Designing an antibody Fv against a Jiangella cupin domain protein

The target is a cupin domain protein from Jiangella, and the sequence used here may be just one domain of it: MRIQRRGEQAITAPQVHDGPGELTIDRYFPGVSRLPVSVHVWEFPPGAGEGPHTHDEDDSLAELYLVVRGSVRVTSGDETAELHEGDALYAAPGEEHGVLNHTDRPATLVLVWGPPAVTAPGSPTR

The site combines a face of beta strands with the loops around it. The binder is an antibody Fv, which starts as: VH: EVKLVESEGGLVQPGSSMKFSCTASGFKKKPLYMAWVRQVPGKGLEWVANIWTSLGIIDYLDSLKSRFIISRDNAKNILYLQMSSLKSEDTATYYCARQLSWLILKYWGQGTTLTVSS VL: DIVMTQSQKFMSTSVGDRVSVTCKASQNAFNLVAWYQQKPGQSPKALIYSVSQRQSGVPDRFTGSGSGTDFTLTINNVQSEDLAYFCQQSFNEVWTFGGGTKLEIK

Backbone model:
Amino acid sequence: MRIQRRGEQAITAPQVHDGPGELTIDRYFPGVSRLPVSVHVWEFPPGAGEGPHTHDEDDSLAELYLVVRGSVRVTSGDETAELHEGDALYAAPGEEHGVLNHTDRPATLVLVWGPPAVTAPGSPTR
Amino acid sequence: EVKLVESEGGLVQPGSSMKFSCTASGFKKKPLYMAWVRQVPGKGLEWVANIWTSLGIIDYLDSLKSRFIISRDNAKNILYLQMSSLKSEDTATYYCARQLSWLILKYWGQGTTLTVSS
Amino acid sequence: DIVMTQSQKFMSTSVGDRVSVTCKASQNAFNLVAWYQQKPGQSPKALIYSVSQRQSGVPDRFTGSGSGTDFTLTINNVQSEDLAYFCQQSFNEVWTFGGGTKLEIK
């Protein structure tokens, strides 16, 4: 059994994708996990955010953002939505997305991302 | 067209320091990941370090993290590798690479050679 | 760390042959395996990612396969310029490479 305490791997990340403020990014089991994804916990102070962005063509990641505390406003192109505790954003490969804590209270998100599902050994091909 | 150009290599004595730079051009978008990889003569490749440009996350090969520092000038799109307390085992060709997430190193520089010898 | 082993350091072959270069991971590498080609005096060139996905511009005579711990790069119609091949894994965000397999062309 391996345990990681909240904040143990945390770093401060200013201007994430040219977004406002500073985020706290806590990587979970970097270099240890046997899961085929990366798992982070991000803390969004009031007014802080991740600016709208896309990955390079040919190398898009799929990303899942799950709100576990507070609320955020998410953007994708012209679309905007507010997410509350228990709500999630799925950003498919190549989709523009941004996340802003538009509130006066802290927000905490779990991020899960990795390479999009591709033809893997033993996977059905269409 | 994507182009990665490393600074000139050199011959140094053990215990010395060396800094390589890599100028990146021709990318349509700002690269999200950049890496340094080295190749010891007659051996395979060894990933040295990467930087997640938008997050500021830096990862090192564990054995090198006490002596090597990766950094970046985002405005000039220049990647750096500062190497200190050099040992003969650090003798290698060093490549700057554009890393596509955790999938592959898609674009490589021409390489620059560091020789650490008495 | 996952150790990638290319048990054959050298393989003899001839122009036009079909060759299989193998790579074994010490632990499950899932679908996060890539292959590179390197010619003498040149930097590595990306060939295949995610086990079987060819990079843009890579000829279809290069195919990748495998799962779990066993991975293969198959080269059809070997050319006089095909020299060294390296596998790579990047599972758990730690990157390791195989020792390489050099084709000796007769």
């Amino acid at each position: 059994m391996r345990i990681q305490r909240r904040g143990e791997q945390a770093i401060t990340a200013p201007q994430v994708h040219d977004g406002p403020g500073e985020l706290t990014i806590d990587r979970y089991f970097p270099g240890v996990s046997r899961l085929p994804v990366s798992v982070h916990v991000w803390e969004f102070p009031p007014g802080a955010g991740e600016g709208p962005h896309t990955h390079d063509e040919d190398d898009s990641l799929a990303e899942l953002y799950l709100v576990v505390r507070g609320s955020v406003r998410v953007t994708s192109g012209d679309e905007t939505a507010e997410l509350h505790e228990g709500d999630a954003l799925y950003a498919a490969p190549g989709e523009e997305h941004g996340v802003l804590n538009h509130t006066d209270r802290p927000a905490t998100l779990v991020l899960v991302w990795g390479p999009p599902a591709v033809t893997a050994p033993g996977s059905p091909t269409r | 067209e994507v182009k990665l150009v490393e600074s000139e290599g050199g011959l140094v004595q053990p215990g010395s320091s060396m800094k390589f730079s890599c100028t990146a051009s021709g990318f349509k978008k700002k690269p999200l990941y950049m890496a340094w990889v080295r190749q010891v003569p007659g051996k395979g490749l060894e990933w040295v370090a990467n930087i997640w440009t938008s997050l500021g996350i830096i990862d090192y090969l564990d054995s090198l993290k006490s002596r090597f520092i990766i950094s970046r000038d985002n405005a000039k799109n220049i990647l750096y590798l500062q190497m200190s307390s050099l040992k003969s085992e650090d003798t290698a060709t060093y490549y700057c690479a554009r890393q596509l997430s955790w999938l592959i190193l898609k674009y490589w520089g021409q390489g620059t050679t560091l020789t650490v010898s008495s | 760390d996952i150790v990638m082993t290319q048990s054959q350091k050298f393989m003899s072959t001839s122009v036009g042959d079909r060759v299989s270069v193998t790579c074994k991971a010490s632990q499950n590498a899932f679908n996060l395996v890539a292959w590179y080609q390197q010619k003498p005096g040149q930097s590595p060139k990306a060939l295949i990612y995610s086990v079987s996905q060819r990079q843009s511009g890579v000829p279809d005579r290069f195919t990748g396969s495998g799962s779990g711990t066993d991975f293969t790069l198959t080269i059809n119609n070997v050319q006089s310029e095909d020299l060294a091949y390296f596998c790579q894994q990047s599972f758990n965000e730690v990157w390791t490479f195989g020792g390489g397999t050099k084709l000796e062309i007769k």

Every structure and outcome that follows is computed, and none is measured. Binder residues carry H: or L: for the heavy or light chain, numbered sequentially rather than by an antibody scheme. Target residues have no prefix.

At the start, the heavy chain's CDR-H3 faces an acidic loop containing Asp56, Asp58 and Asp59, and lays H:Trp102 against Trp113 and Pro115. The light chain's CDR-L3 meets Arg27, Ser38 and the loop from Gly31 to Pro36. Each trial mutates the best design so far, called the incumbent, and is compared with it.

Q: What does L:N31F + L:N92D do to the starting design?

A: Predicted binding is far weaker. L:Asn31 in CDR-L1 only grazes Val118, while L:Asn92 in CDR-L3 rests against Gly31 and Ser33, with a backbone hydrogen bond to Gly31. The variant cannot be placed reliably, so there are no new contacts to explain the drop. The starting design stays.

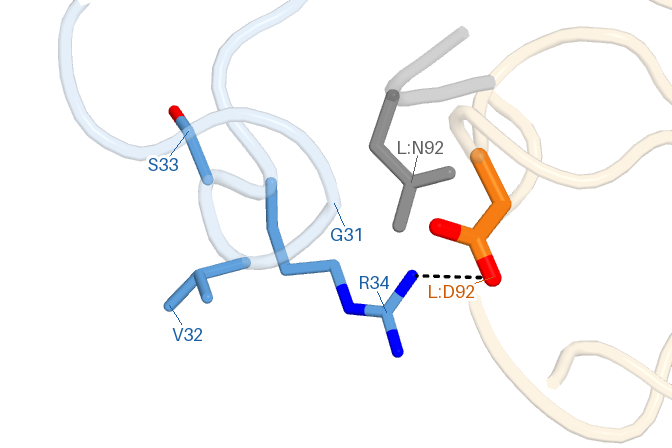
L:N92D near Gly31, Ser33 and Arg34, with the old side chain in gray, the new one in orange and target residues in blue. The close-ups each come from a single predicted structure, whose polar contacts are dashed; the discussion ignores those that don't recur across predictions.

Q: How does L:N92D + L:E93M + L:V94I, all in CDR-L3, compare?

A: Predicted affinity rises, and this becomes the incumbent. The pose shifts, and L:Asp92 takes over the salt bridge to Arg27 and the hydrogen bond to Ser38 that L:Glu93 made before. It also gains a backbone hydrogen bond with Arg27. L:Met93 merely brushes Arg27, and L:Ile94 stays near Gly31. The shorter acid may suit this arginine and serine, though the three mutations share the credit.

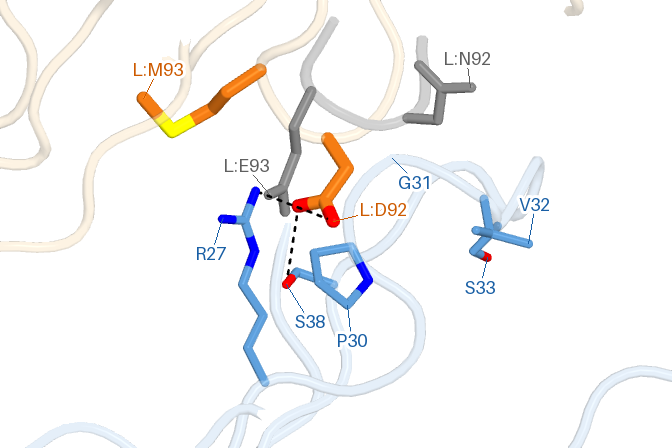
L:N92D and L:E93M beside Arg27, Gly31 and Ser38.

Q: What follows from H:D59K + L:L32T + L:S50Q?

A: The design ranks far lower and is dropped. In the incumbent, H:Asp59 in CDR-H2 pairs with Arg27, L:Leu32 in CDR-L1 leans on Pro36, and L:Ser50 in CDR-L2 skims Val118. The variant reverses a charge and makes a nonpolar contact more polar, but with no trustworthy pose, no single mutation can be blamed.

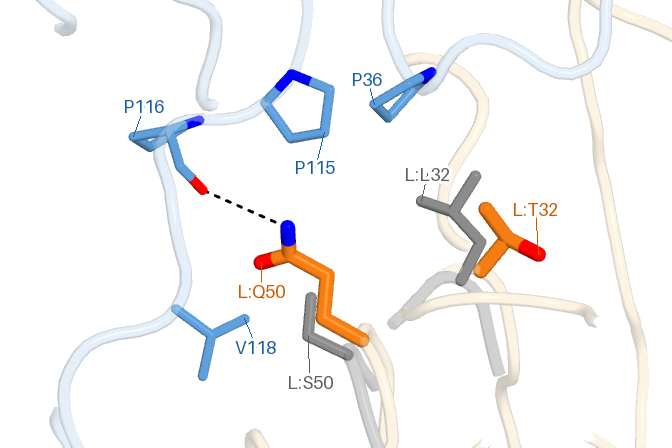
L:S50Q and L:L32T near Pro36, Pro115 and Val118.

Q: And H:P31K, in CDR-H1?

A: Predicted binding is about the same, so the incumbent stays. The proline hardly reaches Asp59, whereas the lysine forms a salt bridge with Asp18. Meanwhile H:Ser101 loses its hydrogen bond to the Ser60 backbone. Exposed salt bridges often add little, since water already satisfies both charges.

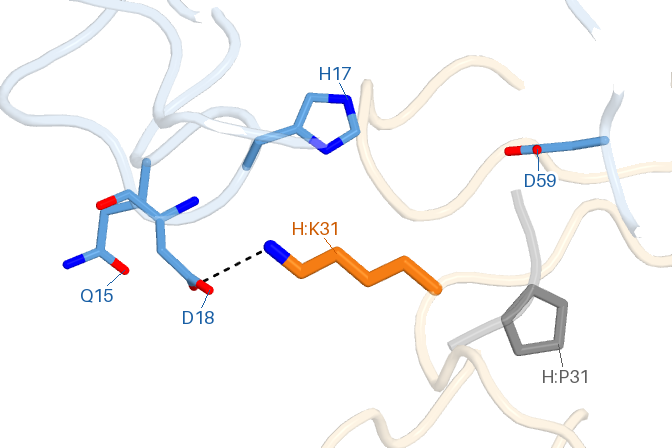
H:P31K with His17, Asp18 and Asp59.

Q: What happens with H:L55I + H:S101T?

A: The ranking holds level, and neither is kept. H:Leu55 in CDR-H2 covers Val16, Ile25 and Trp42, while isoleucine retains only Trp42. In CDR-H3, threonine keeps the serine's contact with Leu61 but not its bond to Ser60. New backbone hydrogen bonds with His17 and Asp59 may offset these losses.

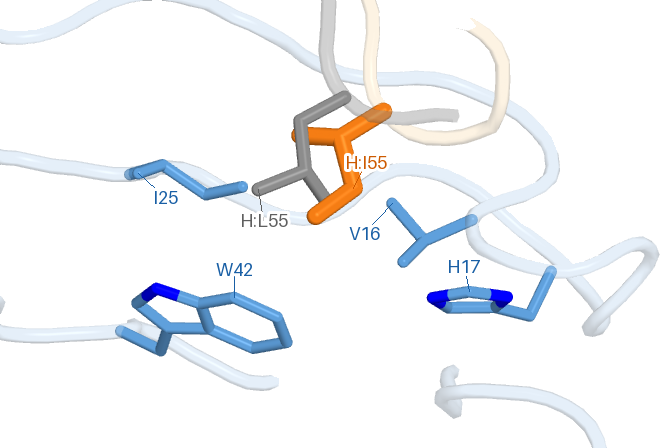
H:L55I with Val16, Ile25 and Trp42.

Q: How does the aromatic set H:L32F + H:G56Y + L:L32F fare?

A: Predicted affinity hardly moves, and the incumbent stands. H:Phe32 adds His17 to the leucine's contacts with His55 and Asp59. H:Tyr56 reaches Pro14, where glycine only skirted Ile11, and L:Phe32 still meets Pro36. Hydrogen bonds to Ser60 and Arg27 disappear, perhaps cancelling what the rings add.

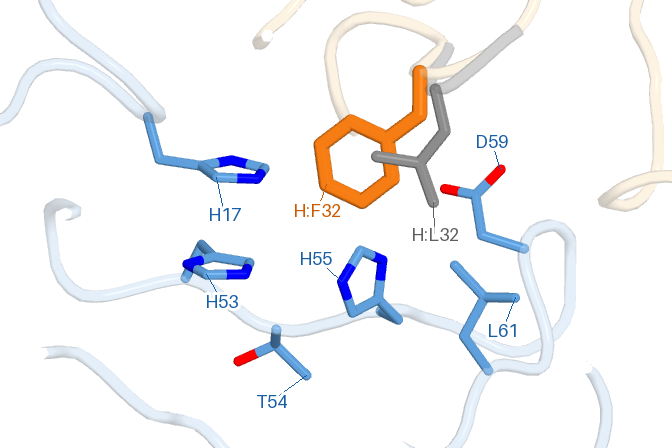
H:L32F with His17, His55 and Asp59.

Q: What about H:S101T + L:N31L?

A: By the model, it is about as likely to bind, and it is set aside. Threonine again keeps Leu61 and gives up Ser60. Leucine loses the asparagine's faint touch on Val118 and finds no lasting partner. Elsewhere, L:Gln27 gains a hydrogen bond to Arg34 as L:Asp92 loses its bond to Ser38.

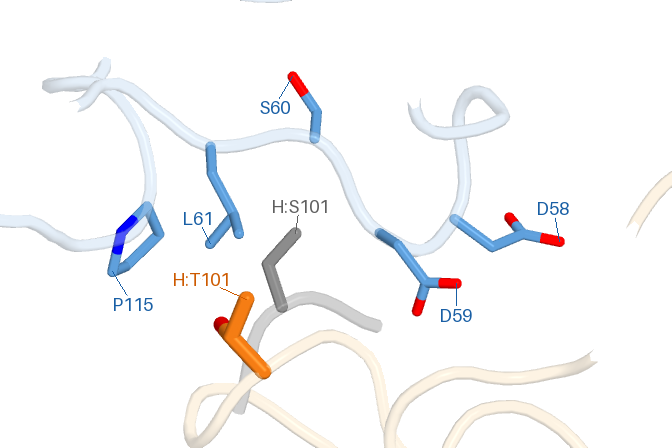
H:S101T with Ser60 and Leu61.

Q: Where does H:K106N + L:D92W land?

A: It is predicted to bind far worse and is discarded. H:Lys106 in CDR-H3 forms a salt bridge with Asp58, which neutral asparagine scarcely contacts. Tryptophan gives up the aspartate's bonds to Arg27 and Ser38 for a glancing touch on Ser33 and Leu35. H:Arg98 also loses its salt bridge to Asp59. The combined loss of charge pairing is a likely cause.

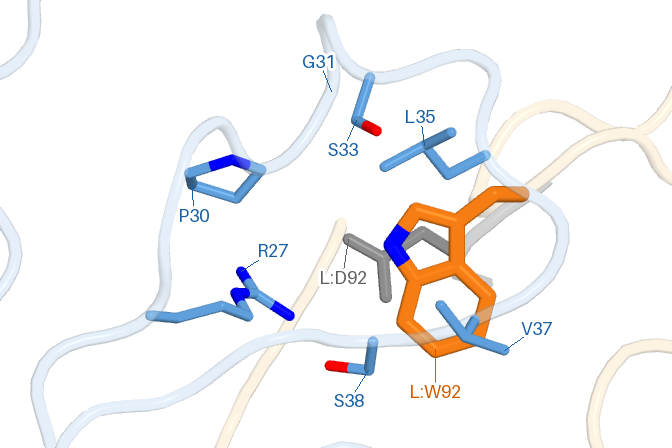
L:D92W among Arg27, Ser33, Leu35 and Ser38.

Q: What does L:D92T do alone?

A: Predicted affinity falls sharply, and no dependable pose emerges. Threonine can hydrogen bond, but it is uncharged and branches close to the backbone, so it probably cannot engage Arg27 and Ser38 as aspartate does. The incumbent keeps L:Asp92.

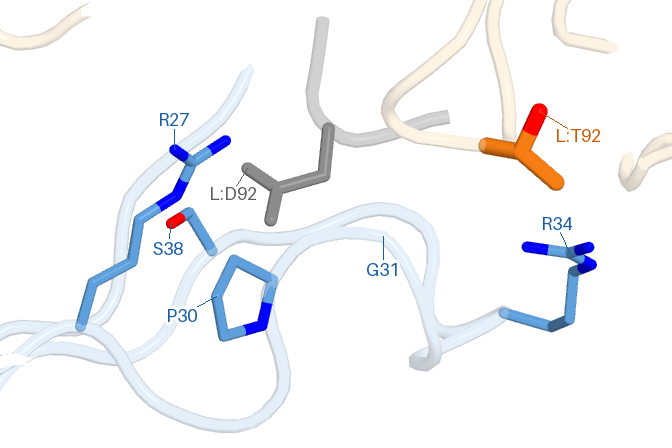
L:D92T, overlaid on the earlier design's pose, near Arg27 and Ser38.

Q: What does L:N31F do alone?

A: The design ranks higher and becomes the incumbent. Where asparagine only grazed Val118, phenylalanine lies against Pro115 and Ala117. A flat ring plausibly covers this nonpolar loop in a way that leucine did not. Both mutations from the first trial are now in the incumbent, so their effect evidently depends on the surrounding sequence.

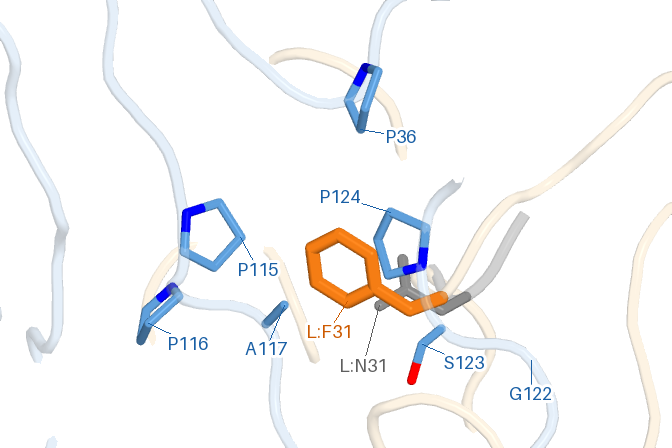
L:N31F with Pro115, Pro116 and Ala117.

Q: How does H:Y107N + L:D92S turn out?

A: It is far less likely to bind, by the model, and is not kept. H:Tyr107 in CDR-H3 hydrogen bonds to Asp58, and L:Asp92 holds Arg27 and Ser38. Both replacements are smaller, and the complex cannot be modelled with confidence. The result echoes the threonine at L:92, although losing the tyrosine may contribute.

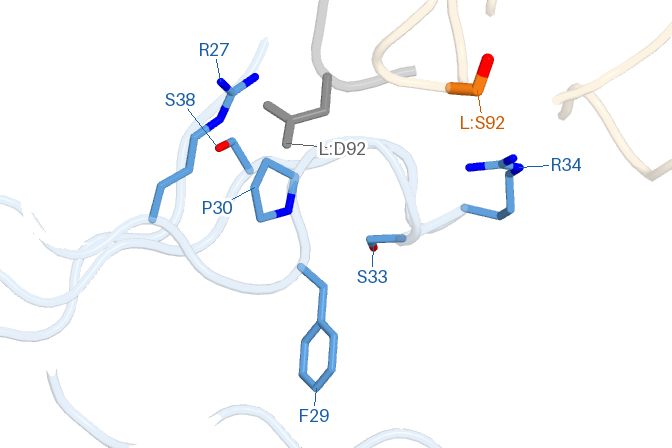
L:D92S, overlaid on the earlier design's pose, near Arg27 and Ser38.

Q: What is the effect of L:I94G?

A: Predicted binding weakens greatly, with no reliable pose, so isoleucine stays. Its modest contact with Gly31 hardly explains such a drop. Valine and isoleucine both support a pose here, which suggests that a branched side chain steadies CDR-L3 where glycine loosens it.

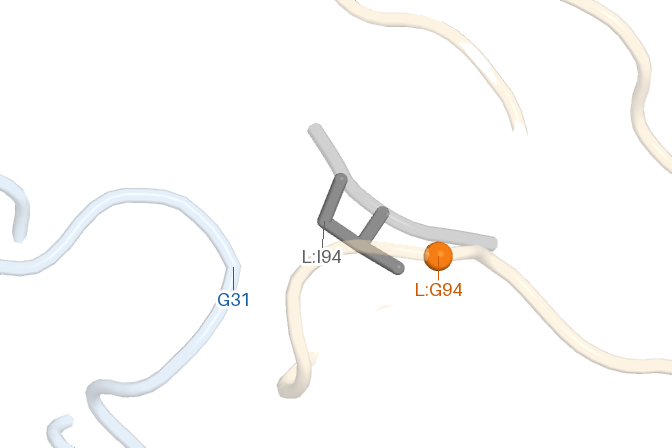
L:I94G, overlaid on the earlier design's pose, beside Gly31.

Q: What comes of H:W52D + L:S56T?

A: It is predicted to bind better, and both mutations carry forward. H:Trp52 in CDR-H2 rests on Trp113, but the aspartate has no consistent target partner, and neither does serine or threonine at L:56 in CDR-L2. H:Tyr33 gains contact with Leu61, while H:Tyr107 loses its bond to Asp58. These contacts do not clearly explain the gain, and neither mutation is tested alone.

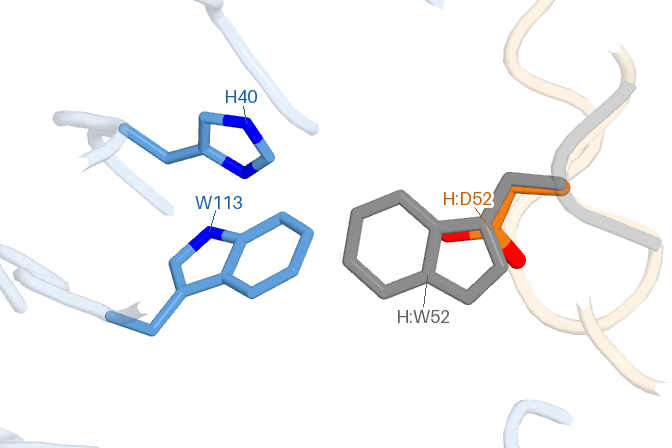
H:W52D near His40 and Trp113.

Q: What does H:D59R change?

A: Predicted affinity is essentially unchanged, so the aspartate stays. Arginine makes no lasting target contact, and both H:59 and L:Asp92 lose their salt bridges to Arg27. New contacts with His17, Ile11 and the Asp59 backbone may compensate. A positive charge is therefore tolerated at H:59 in this design, and salt bridges to Arg27 cannot be the whole story at L:92.

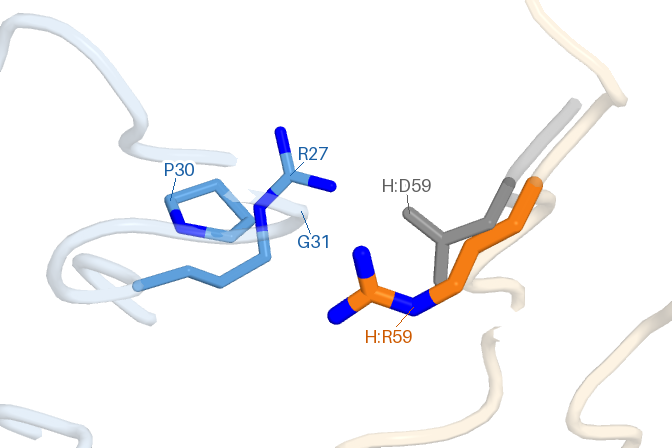
H:D59R near Arg27, Pro30 and Gly31.

Q: How does H:Y33G + L:L32M compare?

A: It ranks lower, and the incumbent remains. Glycine removes the CDR-H1 tyrosine's contact with Leu61, while methionine keeps the leucine's Pro36 contact and adds Pro115. H:Arg98 loses its salt bridge to Asp59. Removing the ring may cost more than methionine returns, but the two effects are not separated.

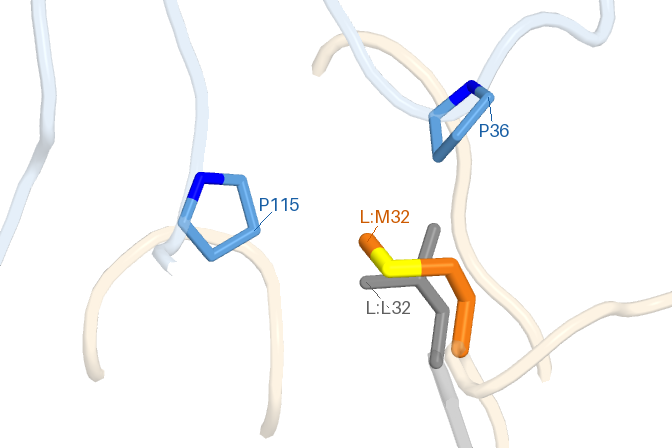
L:L32M with Pro36 and Pro115.

The best design overall carries H:W52D + L:N31F + L:S56T + L:N92D + L:E93M + L:V94I. It ranks far above the start and has a confidently predicted interface: VH: EVKLVESEGGLVQPGSSMKFSCTASGFKKKPLYMAWVRQVPGKGLEWVANIDTSLGIIDYLDSLKSRFIISRDNAKNILYLQMSSLKSEDTATYYCARQLSWLILKYWGQGTTLTVSS VL: DIVMTQSQKFMSTSVGDRVSVTCKASQNAFFLVAWYQQKPGQSPKALIYSVSQRQTGVPDRFTGSGSGTDFTLTINNVQSEDLAYFCQQSFDMIWTFGGGTKLEIK

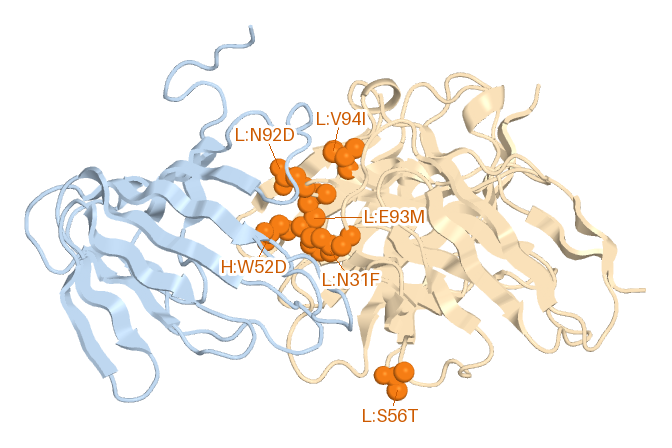
The whole final complex, with the target in pale blue, the binder in pale orange and side chains that differ from the start as orange spheres.

What, then, does this target want? The predictions favor aspartate at L:92, facing Arg27 and Ser38, with a branched nonpolar residue at L:94. They also favor phenylalanine at L:31 over the loop from Pro115 to Ala117. These three positions have support from single mutations.

The rest of the modelled interface sets positive side chains, H:Lys29, H:Arg98 and H:Lys106, against the acidic loop. It puts large nonpolar ones on the hydrophobic patches: H:Trp102 on Trp113 and Pro115, L:Phe91 on Leu35 and Pro36, H:Leu55 on Val16, Ile25 and Trp42, and H:Tyr33 on Leu61. Several of these are never varied, so their importance is inferred from contacts. Tryptophan at H:52 appears dispensable.

The predictions argue against threonine at L:92 and glycine at L:94. With less certainty, they disfavor serine or tryptophan at L:92, glycine at H:33 and asparagine at H:106 or H:107. Extra rings or salt bridges elsewhere bring no predicted gain in the trials where existing bonds are lost along the way.